# Tuning a nanobody against ribonuclease 3

The target is ribonuclease 3 from Chloroflexota, a member of an enzyme family that cuts double-stranded RNA. The site is mostly helical, mixing charged and hydrophobic side chains.

Target sequence, possibly a single domain: MMKHSDSQLRRIERALGVDFADIGLLERALVHDSFLAEFPGVFEESNERLEFLGDSVLDLVVAEELTRRYPGRPEGALTQMRASLVDKVALAGVGRRLGLGEWLVMGKGETEIGGAERESNLANAFEALLGALFLDGGYEAAREFSLCVMRDELDVVADMESPPRHPKSLLHEAAMERGFPPPEYEEVERLGSDHAPTFVAQAILNGRPMGRGEGGSKQAAEAEAAREALQALQ

Starting nanobody: EVKLVESGGGLVQPGGSLRLSCAASGFTHPPSFLGWYRQTPGKQRDLVADISIAGVTKYGDSVKGRFTISRDNTKNTVYLQMNSLKPEDTAVYYCAAMYVNEEDETYWGQGTQVTVSS

Structure prediction before any mutation:
Amino acid sequence: MMKHSDSQLRRIERALGVDFADIGLLERALVHDSFLAEFPGVFEESNERLEFLGDSVLDLVVAEELTRRYPGRPEGALTQMRASLVDKVALAGVGRRLGLGEWLVMGKGETEIGGAERESNLANAFEALLGALFLDGGYEAAREFSLCVMRDELDVVADMESPPRHPKSLLHEAAMERGFPPPEYEEVERLGSDHAPTFVAQAILNGRPMGRGEGGSKQAAEAEAAREALQALQ
Amino acid sequence: EVKLVESGGGLVQPGGSLRLSCAASGFTHPPSFLGWYRQTPGKQRDLVADISIAGVTKYGDSVKGRFTISRDNTKNTVYLQMNSLKPEDTAVYYCAAMYVNEEDETYWGQGTQVTVSS
């Protein structure tokens, strides 16, 4: 895609339901770095700085909305809900649904290898758009747009089952009812990199392994192991 | 090949209702807008309603409050619920799919007749 005309940018604006005082911000939000490499001098910068800003804006919008919607849910549940809403795959889905890929201004090489459908490009463009909205119209402009276009994701996250707050407590109760000693847990595996490990834990009930689980922390892995052990007792 | 197939037109009495549907196929990605236009003989096509990919709606002045447009992006289908129909709503109704790109591509259906009379 070559540089958009002003009238094209105004139509993109209408398609997205946004209103820019400085249309140049919308234009910049759509500029992929590959365009600068192939067409130097047309734009001073790509959308990368807008993406940087938009990442923080989105985190705030989502955190604020989850806090308002779910006053009874604990911080851990809100953190998991936010993570599911703002991960790169989720944001790429929003960007794809909005058709952002057709509007990306990319180098010919990036276009030829499917840059318009690439998850990172779509997610980054969505965040850059939020950064642009924030600079142009402030927090409320970015918030209103985000909540409008992410409505379906926000509604689905409401059905996200919180991790049972006390699966280890439930298993402890089940063990006591059966006359067993308290459950024990042991780490049986650690997967992934040192920077992003996945822990694998095992729940031991009356000397027998009864459940196995994994998670991003030892506590999360143990909770999953307890959950599986509870299912096995039924 | 891009295709737009309208359905739901017909004859109805004043004050009645109709629901138009338009199934869109052959697109590789969602259109920027899906919408309905209408045309009477000797006149240009007029916007009845459109809905953007973000869900933002726009209505012609004469139908605002009586017609409701919606889209199902999973089926690439657009609907027009037409209530409180008047004789002046009599027209051929065309489904349209529009992209914002270098060519501003627009695709049209074949049209469906809506007739409002006693």

Every structure and every effect on binding here comes from computational prediction, not measurement. Residues are numbered sequentially along each chain, not by an antibody scheme.

## 1. V56T and V100Y

Binder Val56 in CDR2 rests on target Gly17, while Val100 in CDR3 lies against target Arg11 and makes a backbone hydrogen bond to Trp103. Does the V56T/V100Y variant gain or lose predicted affinity?

It loses heavily, and the start remains the running best. The binder can no longer be placed reliably. Tyrosine may be too bulky here, but either replacement could be responsible.

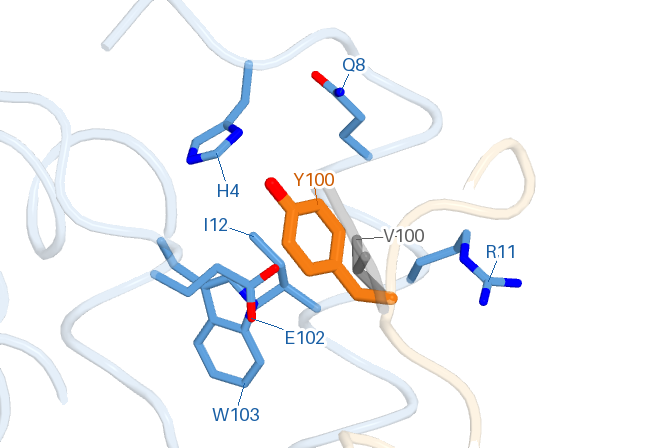
V100Y beside target Arg11, Ile12 and Trp103, with the old side chain gray, the new one orange and target residues blue. Throughout, dashed lines are the polar contacts of just the one model drawn; the description keeps to bonds found in a majority of the models.

## 2. F33L and E102D

Binder Phe33 in CDR1 covers target Arg14 and Ala15, and the binder's Glu102 in CDR3 touches target Met1. Before ordering F33L/E102D, should I expect better or worse binding than the running best?

Far worse, by prediction, so both are dropped. No dependable complex emerges to explain why, though leucine may not cover the helix as the ring does.

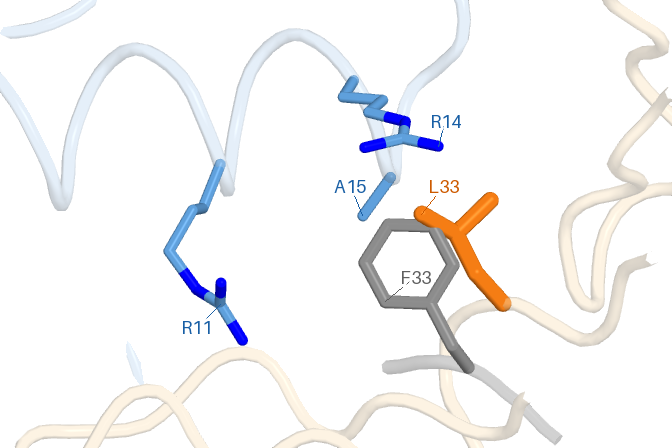
F33L beside target Arg11, Arg14 and Ala15.

## 3. H29Y and Y99R

Binder His29 in CDR1 hydrogen-bonds to target Glu102, which Tyr99 in CDR3 only grazes. Is my colleague right to expect poorer binding from H29Y/Y99R?

No, predicted binding is stronger, and this becomes the running best. Tyr29 lies against target Glu102 and Ala116, and Arg99 forms a salt bridge with that glutamate. Charge pairing and ring packing may both help.

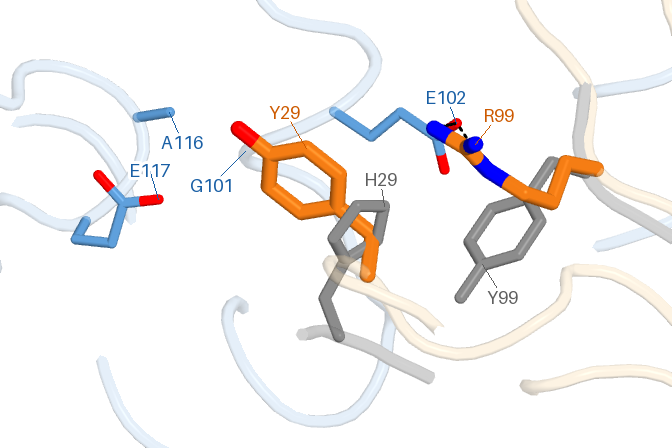
H29Y and Y99R beside target Gly101, Glu102, Ala116 and Glu117.

## 4. P30E and N101L

Binder Pro30 in CDR1 skims target Arg96, Arg97 and Glu102, and Asn101 in CDR3 makes a backbone hydrogen bond to target Gln8. Is P30E/N101L predicted to bind more strongly?

No, it appears weaker and is set aside. Leu101 touches target His4, Gln8, Glu102 and Trp103, but Glu30 finds no lasting partner. Losing proline's rigidity may loosen CDR1.

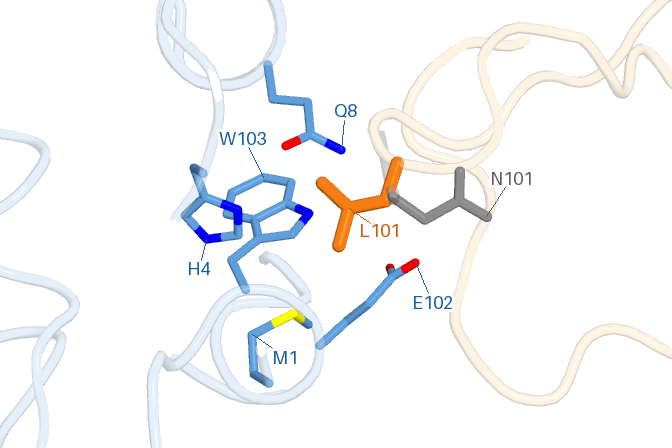
N101L beside target His4, Gln8, Glu102 and Trp103.

## 5. D50E and D104N

Binder Asp50 in CDR2 and Asp104 in CDR3 form salt bridges with target Arg14 and Arg11, respectively. Does D50E/D104N gain or lose modelled affinity?

It gains, becoming the running best. Glu50 keeps its bridge, while Asn104 stays against Arg11 and hydrogen-bonds to target Gln8. Binder Lys58 no longer sits near Arg14, which may ease repulsion between the positive charges.

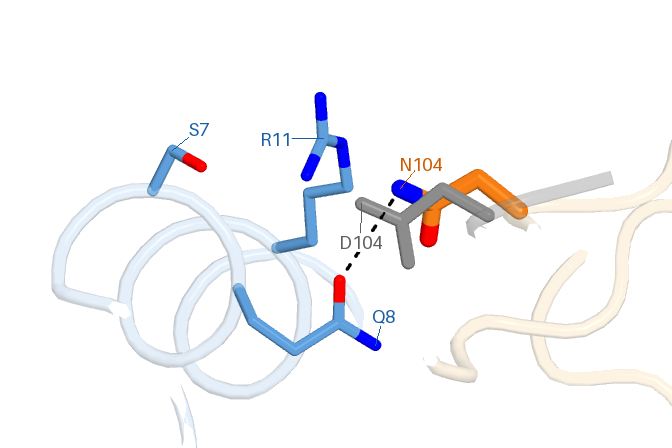
D104N beside target Ser7, Gln8 and Arg11.

## 6. Y29I and M98D

Binder Tyr29 now covers target Gly101 and Glu102 and hydrogen-bonds to Glu117, while Met98 in CDR3 brushes target Arg14. If I order Y29I/M98D, is binding expected to improve or drop?

It drops sharply in the prediction, so neither is kept. Ile29 retains only the Glu102 contact, and Asp98 scarcely reaches target Arg11. Losing the ring and adding an unpaired charge could both be costly.

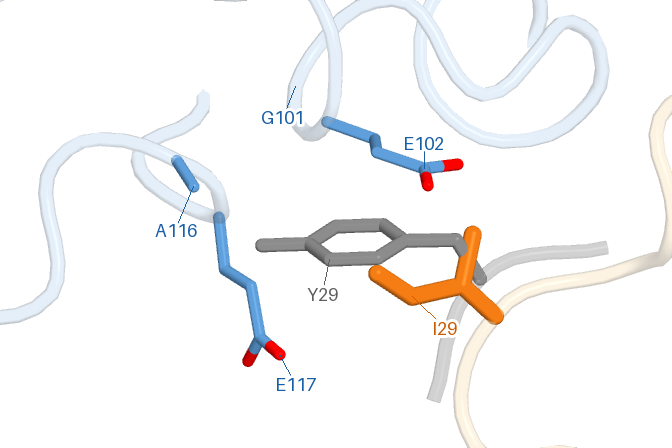
Y29I beside target Gly101, Glu102, Ala116 and Glu117.

## 7. Y29V and E102D

This round replaces the same tyrosine, along with binder Glu102, now only glancing off target Met1, Met2 and Gln8. Is it true, as my colleague thinks, that Y29V/E102D is predicted to bind more poorly?

Yes, and the running best stands. Val29 hardly reaches target Gly99 and Glu102, and binder Asp102 holds no stable contact. Valine is probably too short to stand in for the ring.

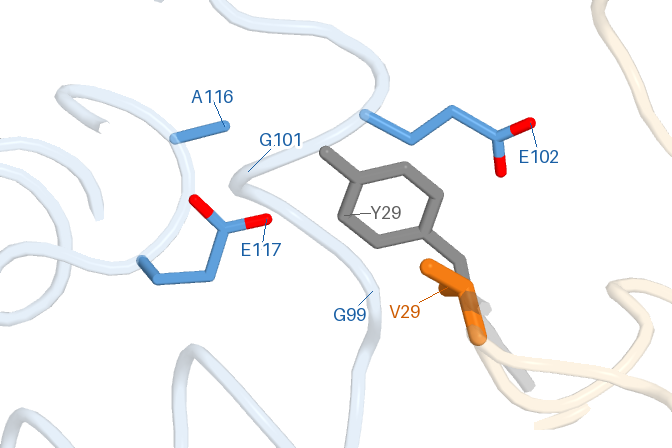
Y29V beside target Gly99, Gly101, Glu102 and Glu117.

## 8. M98Y and R99K

Binder Met98 lightly touches target Arg14, and binder Arg99 pairs with target Glu102. Is M98Y/R99K predicted to bind more strongly?

No, it appears weaker and is discarded. Lys99 keeps the salt bridge and Tyr98 hydrogen-bonds to target Arg11, but binder Asn104 loses hold of target Gln8 and Arg11. The new ring may disturb CDR3, or lysine may pair less well than arginine.

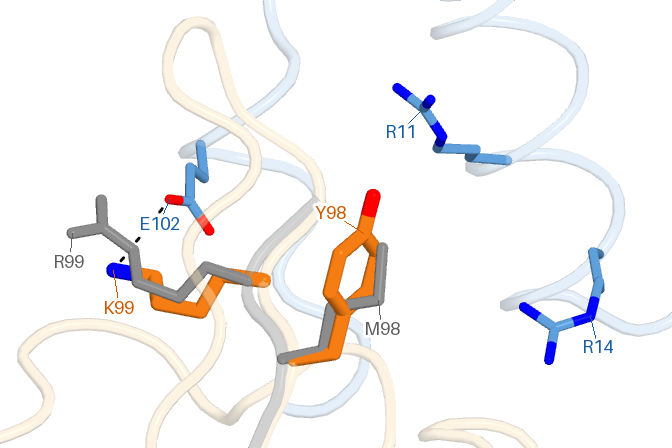
R99K and M98Y beside target Arg11, Arg14 and Glu102.

## 9. P30G and I53V

Binder Pro30 skims target Arg96, Arg97 and Gly99, while Ile53 in CDR2 sits against target Ala15 and Leu98. Does P30G/I53V gain or lose computed affinity?

It loses, leaving the running best unchanged. Val53 keeps only Leu98, and Gly30 just grazes target Glu102. Glycine's flexibility or valine's shorter reach could account for this.

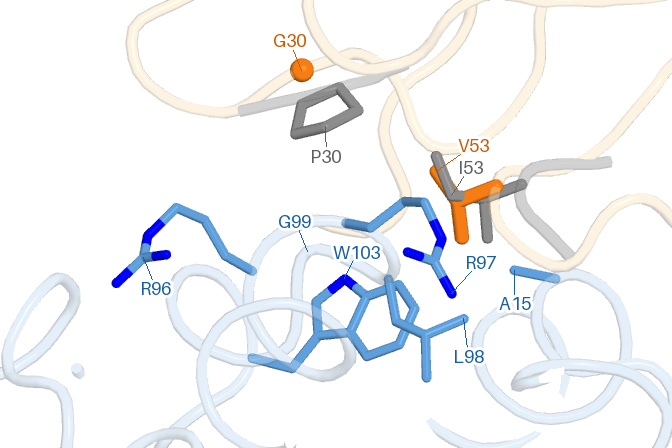
I53V and P30G beside target Ala15, Arg97, Leu98 and Gly99.

## 10. Y29F and N101L

Binder Tyr29 hydrogen-bonds to target Glu117, and binder Asn101 to target Gln8 and Glu102. I'm considering ordering Y29F/N101L: is its predicted binding better or worse?

Neither, it is about the same, and the running best stays. Phe29 loses the hydrogen bond but covers target Gly101, Glu102 and Ala116, while Leu101 packs as in round 4. This suggests that the ring matters more than its hydroxyl, and that P30E is the likelier culprit in that earlier round.

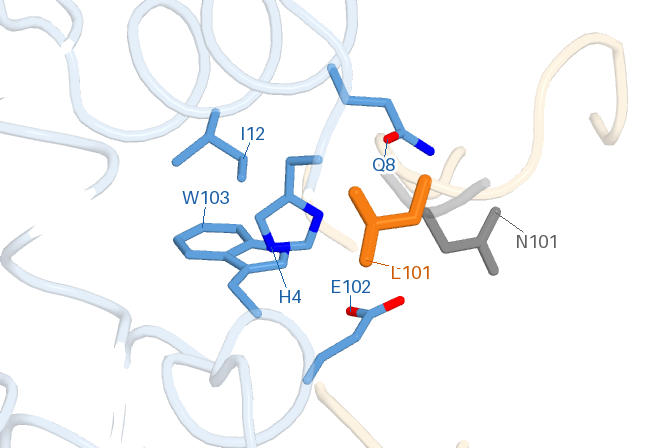
N101L beside target His4, Gln8, Ile12, Glu102 and Trp103.

## 11. I53V and V100A

Binder Ile53 touches target Ala15 and Leu98, and binder Val100 nestles among target Arg11, Ile12 and Trp103. My colleague expects I53V/V100A to bind more poorly; do you agree?

No, modelled binding is stronger, making this the running best. Val53 keeps Leu98. Ala100 keeps all its predecessor's packing partners, with its backbone hydrogen bond moving from Trp103 to Arg11. Binder Arg99 also gains a backbone hydrogen bond to Arg11, and framework Asn73 bonds to the backbone of target Arg97. Smaller side chains may let the binder settle closer, though neither replacement is tested alone.

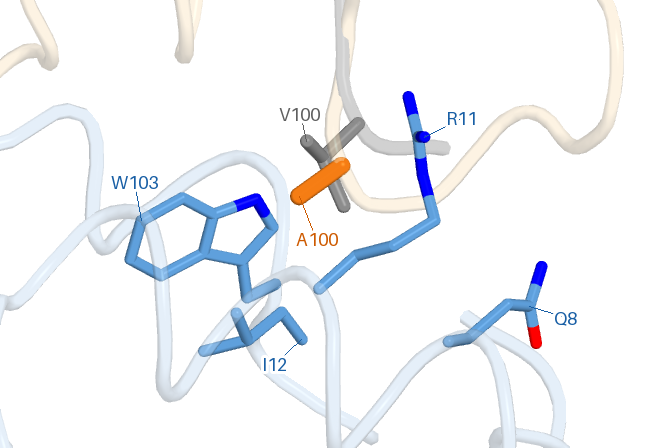
V100A beside target Gln8, Arg11, Ile12 and Trp103.

## 12. V53M and M98W

Binder Val53 rests on target Leu98, and binder Met98 now brushes target Arg11. Is V53M/M98W predicted to bind more strongly?

No, it appears far weaker and is dropped. Met53 spreads over target Arg97, Leu98 and Gly99, while Trp98 hardly meets target Arg14. Binder Asn73 loses its hydrogen bond, so the added bulk may shift the binder out of place.

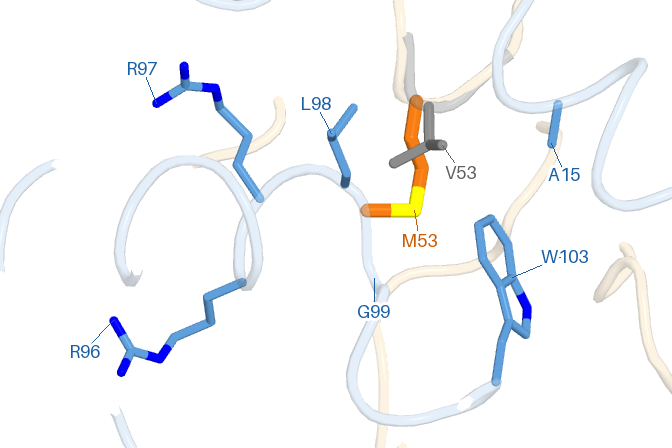
V53M beside target Ala15, Arg97, Leu98 and Gly99.

## 13. Y29K and P30W

Binder Tyr29 engages target Gly101, Glu102, Ala116 and Glu117, with neighbouring Pro30 at the interface's edge. Does Y29K/P30W gain or lose predicted affinity?

It loses a great deal, and neither is carried forward. Lys29 touches only target Glu102, without a salt bridge, and Trp30 finds no steady partner. Positive charge seems no substitute for the ring, although losing proline may also hurt.

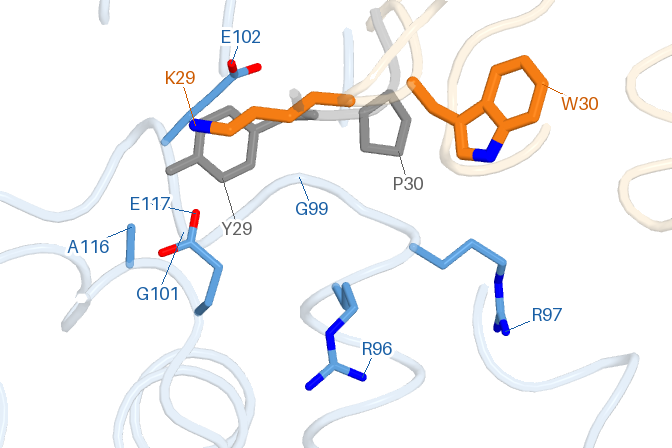
Y29K and P30W beside target Arg97, Gly101, Glu102 and Glu117.

## 14. A54M and E103S

Binder Ala54 in CDR2 touches target Leu16 and bonds backbone to backbone with Ala15. Binder Glu103 in CDR3 hydrogen-bonds to target Ser5 and Ser7. If I order A54M/E103S, should I expect better or worse binding?

Worse; predicted binding drops, and the running best holds. Met54 reaches target Leu16, Leu98, Phe145, Cys148 and Val149, but Ser103 has no lasting contact and binder Asn73 leaves target Arg97. The lost polar contacts may outweigh the extra hydrophobic packing.

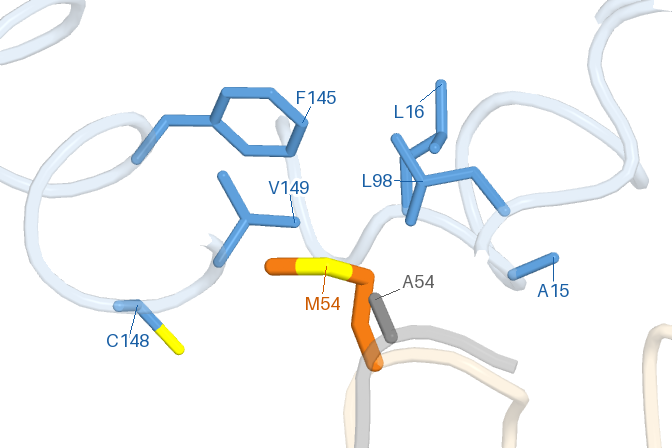
A54M beside target Leu16, Leu98, Phe145, Cys148 and Val149.

## What this target wants

The best design comes from round 11. It carries H29Y, D50E, I53V, Y99R, V100A and D104N, and is predicted to bind far better than the start.

Its sequence: EVKLVESGGGLVQPGGSLRLSCAASGFTYPPSFLGWYRQTPGKQRDLVAEISVAGVTKYGDSVKGRFTISRDNTKNTVYLQMNSLKPEDTAVYYCAAMRANEENETYWGQGTQVTVSS

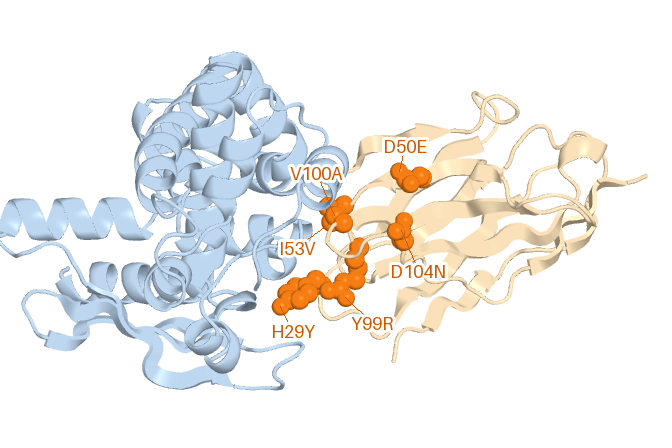
The whole final complex, with the target pale blue, the binder pale orange and side chains that differ from the start as orange spheres.

The predictions favor an aromatic ring at binder position 29 and arginine at 99, both against target Glu102. Along the target helix bearing Arg11 and Arg14, they favor a binder with phenylalanine at 33, glutamate at 50 and a small residue at 100. Compact hydrophobic side chains at binder positions 53 and 54 suit target Leu98 and Leu16, while binder Ser52, Asn73, Asn101 and Glu103 supply hydrogen bonds.

They disfavor variants that remove the ring at 29 or 33, replace binder Pro30 or Met98, or put longer, bulkier side chains at 53, 54 or 100, even when contacts are added. Because the replacements come in pairs, each preference at a single position remains an inference.